Side-chain swaps in a minibinder against a Pedobacter response regulator

A phenylalanine, set among leucine, valine and methionine side chains and bordered by charged residues, marks the mostly helical site considered here. The target is a response regulator from Pedobacter, possibly a single domain of it, and the binder is a 70-residue, three-helix miniprotein. Every structure and ranking here comes from computation, not from experiment.

Target sequence: MFFYVNNHPKKLNEEHIKILIADDTELMRLVMRSFFKKLLLNPQISETENLNDTHQKLSEEKFDLLLLDINMPNGDSNPNTVIEIKKKYPELQIVMFTGNDKSTLEAEYAAAGAVGFIQKDENMNVYAKEIVAKLFG

Starting binder: SLREEMVRLDAQMKATVRKIDQTPFSEEGNRRLAALLRRLFRLQERYDEAAALAGGGDTPAARRYRRRQQ

The two are predicted to dock like this:
Amino acid sequence: MFFYVNNHPKKLNEEHIKILIADDTELMRLVMRSFFKKLLLNPQISETENLNDTHQKLSEEKFDLLLLDINMPNGDSNPNTVIEIKKKYPELQIVMFTGNDKSTLEAEYAAAGAVGFIQKDENMNVYAKEIVAKLFG
Amino acid sequence: SLREEMVRLDAQMKATVRKIDQTPFSEEGNRRLAALLRRLFRLQERYDEAAALAGGGDTPAARRYRRRQQ
């Protein structure tokens, strides 16, 4: 019998990596969905627009990656949000998605358990490629 | 107006992404999307600045504008 180590399993050979994109901006979700579809083999992508729906969706399905916006209606994410989600879903990889300068936030969210950061700027495609390679490469 | 320009750019971005999704990944498609993202984020900066000046200085847009100036 093996005990499970809290690292993500190798997923390069698997279809249907499950991603949840939590962001209130339709355009941002559409762009990121497009990047993930180009970078992964047949990913399954779900979307939510606020934290409450995100928590509900996480309880209903198992996901491999949560892309989590900080600024959302009815409540922003914060580092404690990441801590609480990681407690409930220890195998879930959490990547932050933000319009803020990631250099000022990255250490705080990494300490909380986030495994990466995608800043909302013209280089989002590069960041997405780097994150996919890190997590699933 | 800036608002109208942002609405038009938003629609253009969505249409472009949907077309790119119908074809294999290409460097031309990637360059087009990056260029549109650059325009989008530059317009957002202009909108935030205008909203900050009109709104008396303590709105979400005004805070984004001031953060970018630092």

In the starting model, binder helix 1 runs along target Glu26, Leu27, Leu30, Ser34 and Lys38. Helix 2 meets target Met28, Val31, Phe35 and the stretch from Lys120 to Met124. Each round makes one swap in the template, the best binder so far, and is compared with it.

Round 1. M13A, in helix 1, ranks far better and becomes the template. Alanine rests against target Leu27 as methionine did, but the binder shifts: its Leu37 gains contact with target Met124, while its Phe25 leaves target Lys38. The smaller side chain probably lets the helices settle in a way that the long methionine hindered.

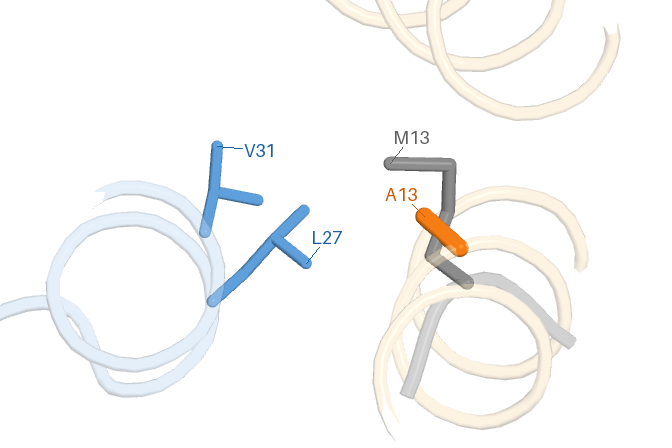
M13A near target Leu27 and Val31, with the old side chain gray, the new one orange and target residues blue. Only one of the repeated predictions is pictured each time, with dashes for its possible hydrogen bonds; the text goes by what most predictions agree on, which may be fewer bonds.

Round 2. L40A, in helix 2, ranks worse and is dropped. Leucine only grazes target Leu27, and alanine makes no lasting contact. So slight a contact hardly explains the loss, although leucine may also support the binder's own packing beside the interface.

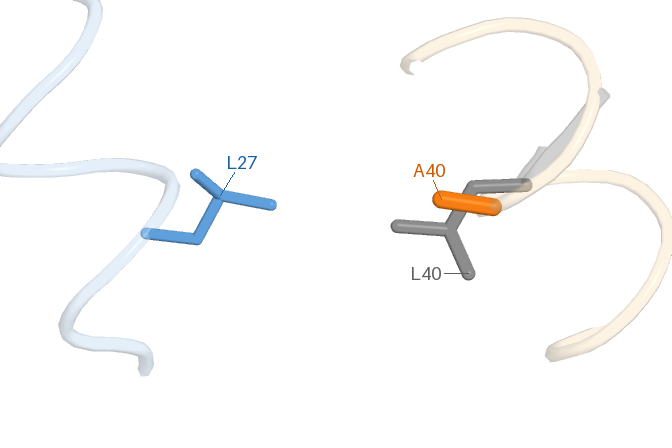
L40A beside target Leu27.

Round 3. With E45H, in helix 2, the ranking is about the same, and the template keeps glutamate. Neither side chain holds a contact with the target, which suggests that the negative charge here matters little to the interface.

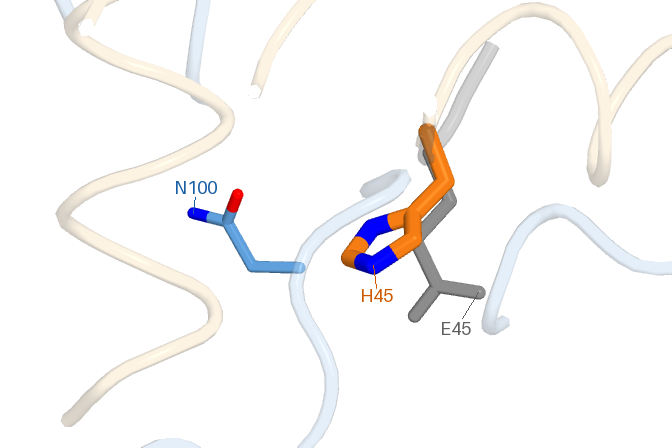
E45H with target Asn100.

Round 4. K14R, in helix 1, ranks about level and is not kept. Arginine preserves the salt bridge to target Glu26 and the packing against Glu26 and Leu30, but gives up Leu27. Binder Leu37 also loses target Met124. One long cation seems able to stand in for the other despite these losses.

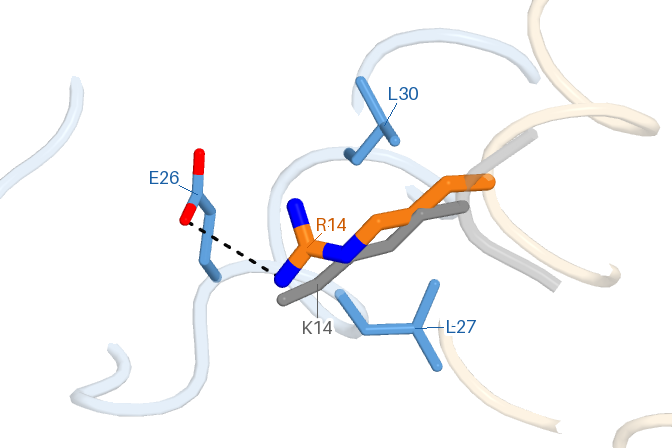
K14R among target Glu26, Leu27 and Leu30.

Round 5. R68Y, in helix 3, leaves the ranking essentially unchanged, so the template stands. Arginine lies against target Asn100, whereas tyrosine finds no stable partner. The contact with Asn100 appears to be dispensable.

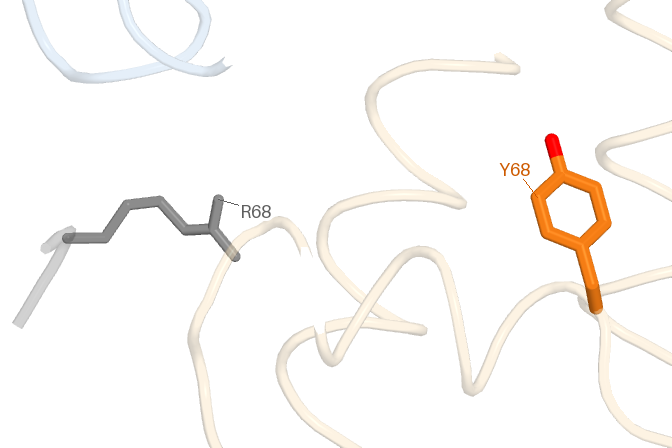
R68Y, with the old binder laid onto the new pose and no target residue close enough to draw.

Round 6. R68W ranks on a par with the template and is set aside. Tryptophan keeps the contact that arginine makes with target Asn100, but a broad aromatic ring against this small polar residue brings no evident advantage.

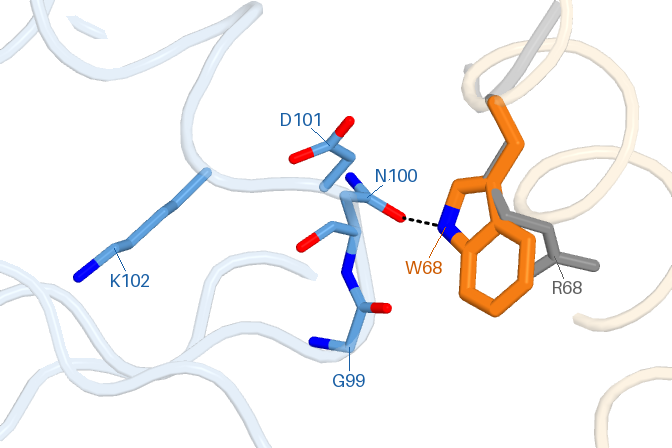
R68W near target Gly99, Asn100, Asp101 and Lys102.

Round 7. The charge reversal E45R ranks about the same, and glutamate stays. Arginine, like glutamate and histidine at this helix 2 position, forms no persistent target contact. That may be why the position is indifferent to charge.

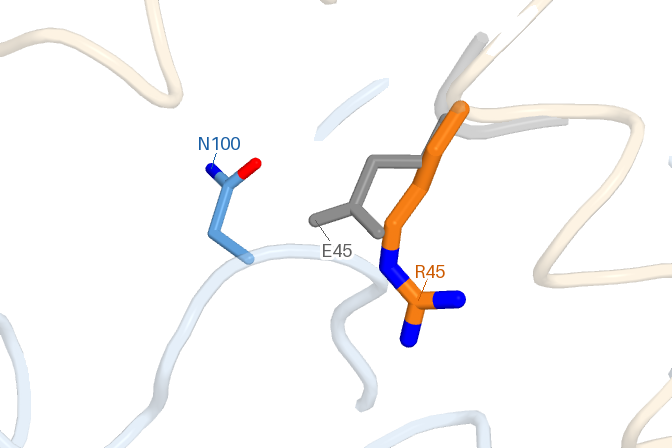
E45R with target Asn100.

Round 8. R67K, in helix 3, makes no appreciable difference to the ranking and is not adopted. Lysine forms a salt bridge with target Asp76 just as arginine does, so either positive group apparently suits this carboxylate.

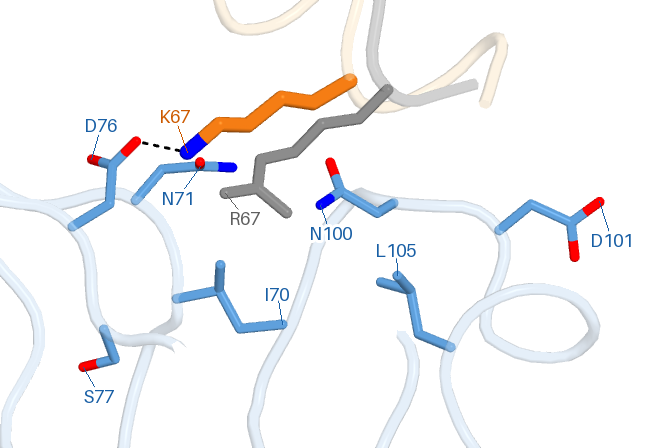
R67K with nearby target residues, including Asn71, Asp76 and Asn100.

Round 9. R68M ranks alongside the template, which retains arginine. Methionine is long and flexible but uncharged, and it only brushes target Asn100. Loosening this contact has no visible cost.

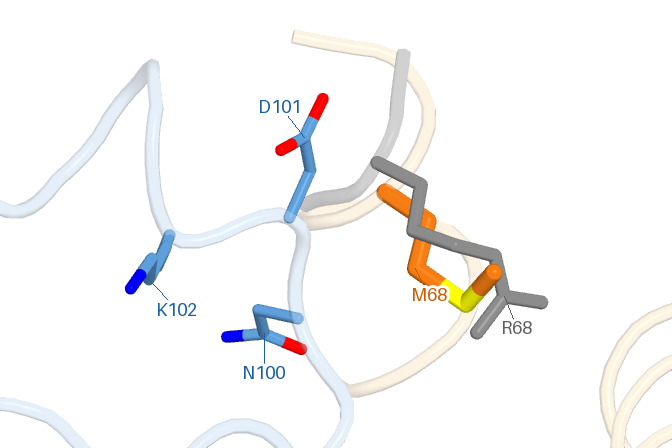
R68M near target Asn100, Asp101 and Lys102.

Round 10. After D21S, in helix 1, the ranking holds steady, and aspartate is retained. Serine is still polar enough to hydrogen-bond to target Ser34. Nearby, binder Arg18 gains a salt bridge to target Glu26 and packs against Leu30, yet these added contacts do not translate into a better rank.

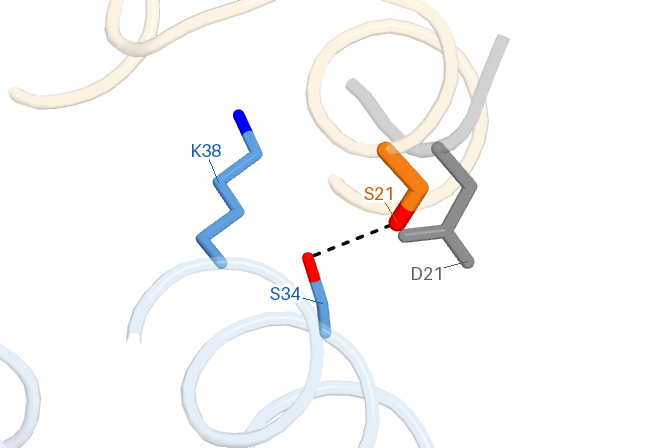
D21S beside target Ser34 and Lys38.

Round 11. R68E ranks much like the template and is not carried forward. Glutamate loses the contact with target Asn100 and reverses the charge. Tolerance of both changes suggests that the interface does not rely on a cation here.

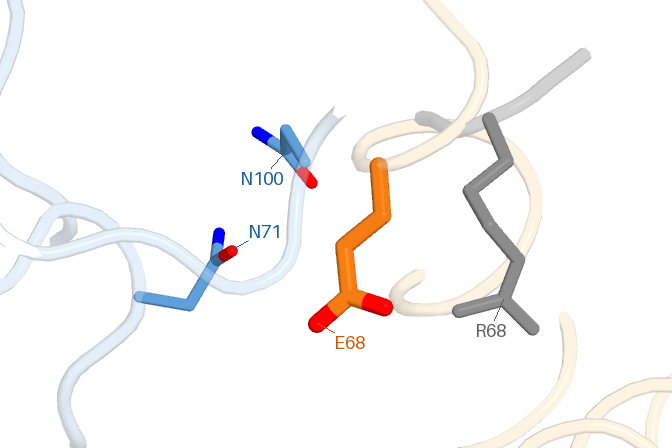
R68E near target Asn71 and Asn100, with the old binder laid onto the new pose.

Round 12. Q70D, at the binder's C-terminus, ranks about the same and leaves the template as it is. Neither glutamine nor aspartate engages the target consistently, so the added charge probably sits in solvent.

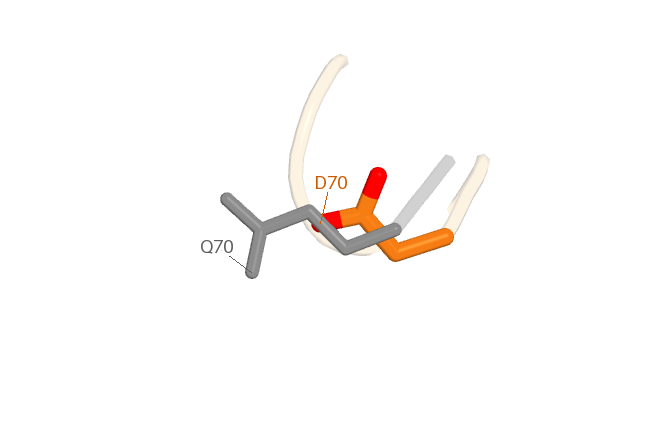
Q70D, with the old binder laid onto the new pose and no target residue within drawing range.

Round 13. The ranking is largely unmoved by Q69R, at the end of helix 3, and glutamine remains. The original residue has no regular target partner, and arginine finds none despite its longer reach and positive charge.

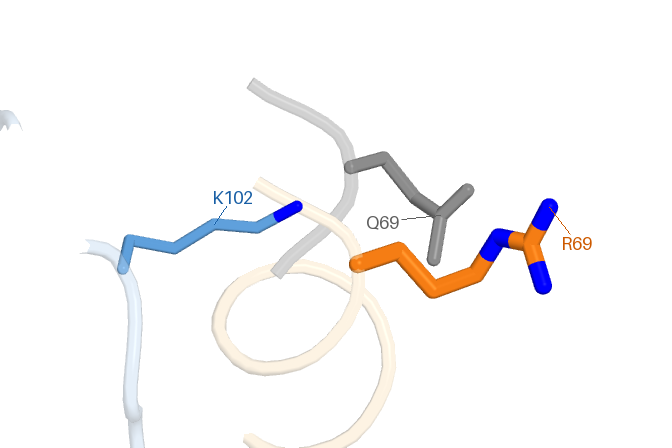
Q69R with target Lys102.

Round 14. V17T, in helix 1, ranks roughly even with the template and is not kept. Threonine has the branched shape of valine and sits against the same target residues, Leu30 and Val31. Binder Arg18 gains packing with target Leu30, and binder Asp21 with target Ser34. Matching shape may be what lets this nonpolar patch accept a hydroxyl group.

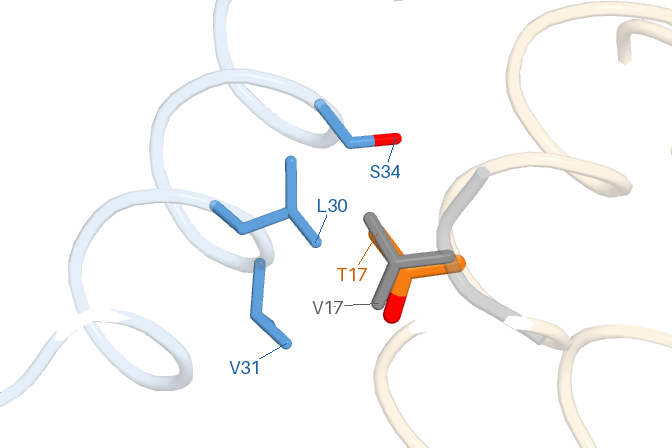
V17T among target Leu30, Val31 and Ser34.

Round 15. R63N, in helix 3, ranks no better or worse to any clear degree, and arginine stays. The shorter, neutral asparagine loses the salt bridge to target Asp76 and makes nothing in its place. The bridge seems to contribute little in this pose, as is common for ion pairs that compete with water.

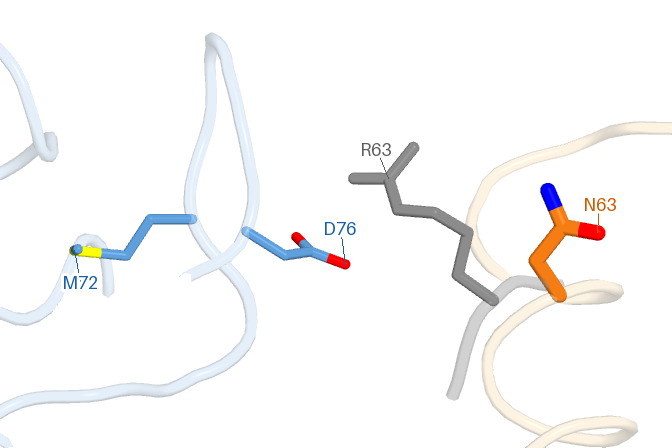
R63N near target Met72 and Asp76.

Round 16. F41H, in helix 2, ranks worse, so the template keeps phenylalanine. The phenyl ring nestles among target Met28, Lys120, Asp121 and Met124, while histidine merely skims Gly99 and Lys120. A smaller, more polar ring is probably a poor match for a surface lined by methionines and the hydrocarbon stem of a lysine.

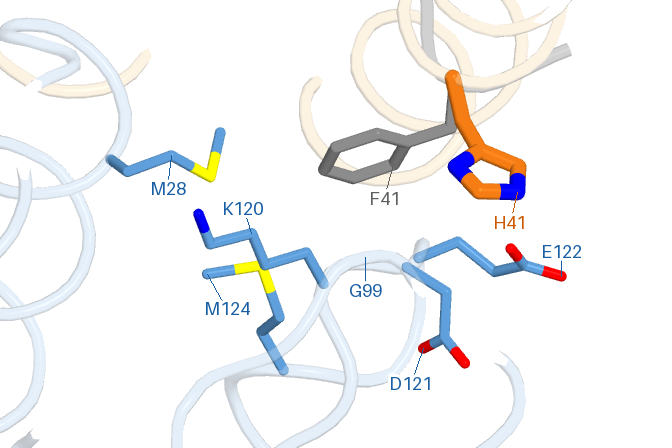
F41H with surrounding target residues, including Met28, Lys120, Asp121 and Met124.

Round 17. R68Q gives about the same rank and is set aside. Glutamine makes only glancing contact with target Gly99 and Asn100, in place of arginine's firmer contact with Asn100. Aromatic, aliphatic, acidic and neutral polar replacements thus all fare alike at this position.

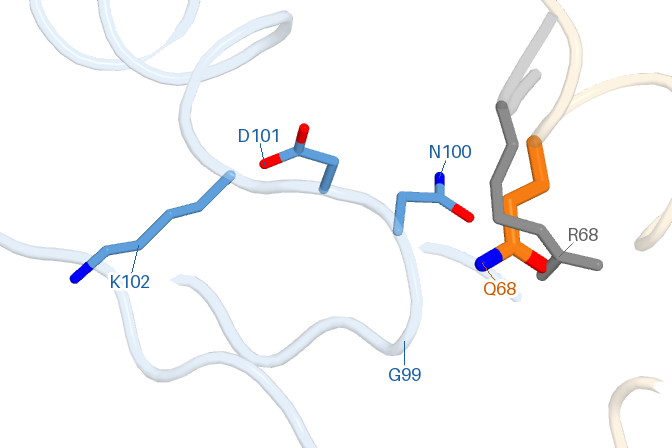
R68Q near target Gly99, Asn100, Asp101 and Lys102.

Round 18. K14Y ranks better and joins M13A in the template. Tyrosine trades the salt bridge to target Glu26 for a hydrogen bond and still packs against Glu26, Leu27 and Leu30. The pose moves: binder Ile20 gains target Phe35 as binder Leu33 loses it, and binder Asp21 adds packing with target Ser34 and a backbone hydrogen bond to Lys38. The ring may cover the leucines better than lysine or arginine while still satisfying the carboxylate, though the new pose could also contribute.

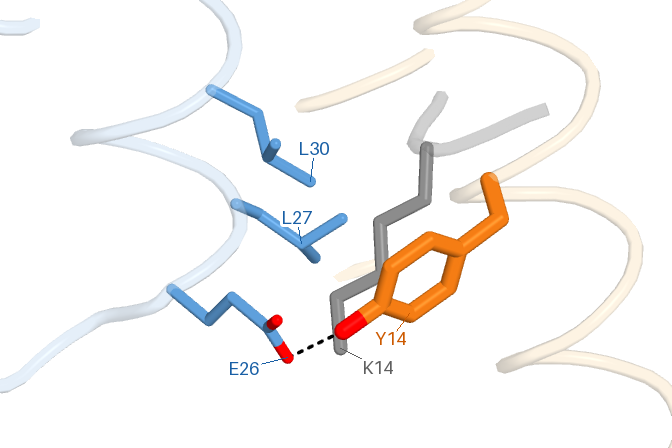
K14Y among target Glu26, Leu27 and Leu30.

Round 19. R64Y, in helix 3, ranks far worse and is discarded. Arginine hydrogen-bonds to target Thr25, whereas tyrosine holds no contact, and the binder shifts. Binder Ile20 and Phe25 both leave target Phe35, and binder Asp21 loses its backbone hydrogen bond to target Lys38. A new salt bridge from Asp21 to target Lys37 and the return of binder Leu33 to Phe35 do not compensate. Arg64 plausibly helps to fix the orientation on which these distant contacts depend.

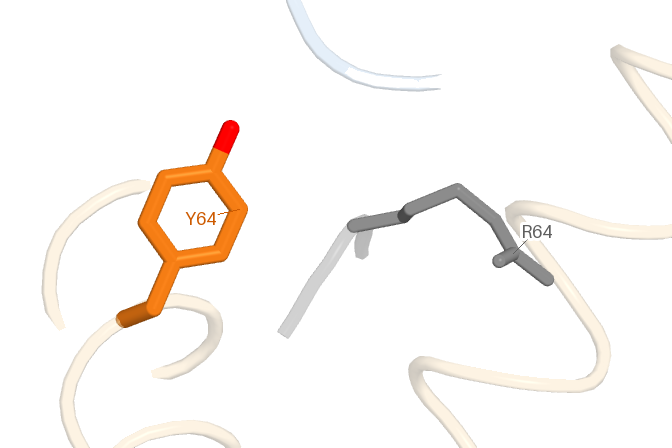
R64Y, with the old binder laid onto the new pose and no target residue near enough to show.

The best design overall carries M13A and K14Y. It ranks far better than the starting binder, and its interface is predicted with confidence.

Final binder: SLREEMVRLDAQAYATVRKIDQTPFSEEGNRRLAALLRRLFRLQERYDEAAALAGGGDTPAARRYRRRQQ

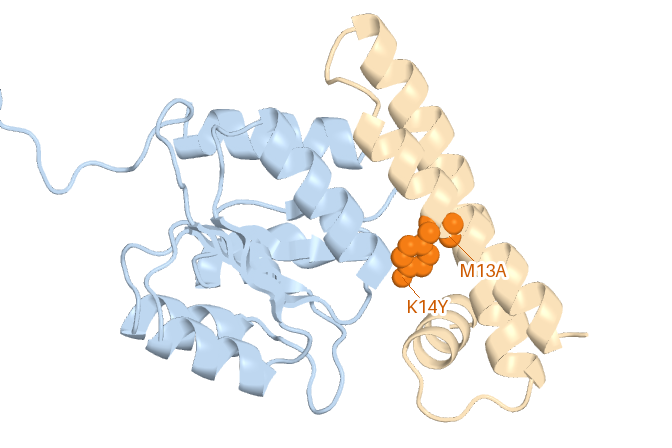
The whole final complex, with the target pale blue, the binder pale orange and the side chains changed by M13A and K14Y as orange spheres.

Against this target, the predictions favor close nonpolar packing with polar contacts around it. On binder helix 1, they prefer a small side chain at position 13, against target Leu27, and tyrosine at position 14, which covers target Leu27 and Leu30 while hydrogen-bonding to Glu26. Binder position 17 takes a compact branched residue, valine or threonine, and position 21 a short hydrogen-bonding partner for target Ser34, aspartate or serine. On helix 2, phenylalanine is favored at position 41, against target Met28 and Met124, as is leucine at position 40. On helix 3, the favored residue at position 64 is arginine, which reaches target Thr25.

Other contacts in the final model are untested by any swap. Binder Ile20, Phe25 and Leu37 surround target Phe35, binder Ile20 and Thr23 make backbone hydrogen bonds to target Lys38, and binder Arg38 pairs with target Glu122. Binder Arg63 and Arg67 end up contacting target Asp24 and Asn71, respectively, so their tolerance of swaps is known only for the earlier pose.

The predictions argue against restoring methionine at binder position 13, trimming Leu40 to alanine, replacing Phe41 with the more polar histidine, or exchanging Arg64 for tyrosine. They show no gain from the changes of charge or size tried at binder positions 45 and 68 to 70, which lie at or beyond the edge of the interface.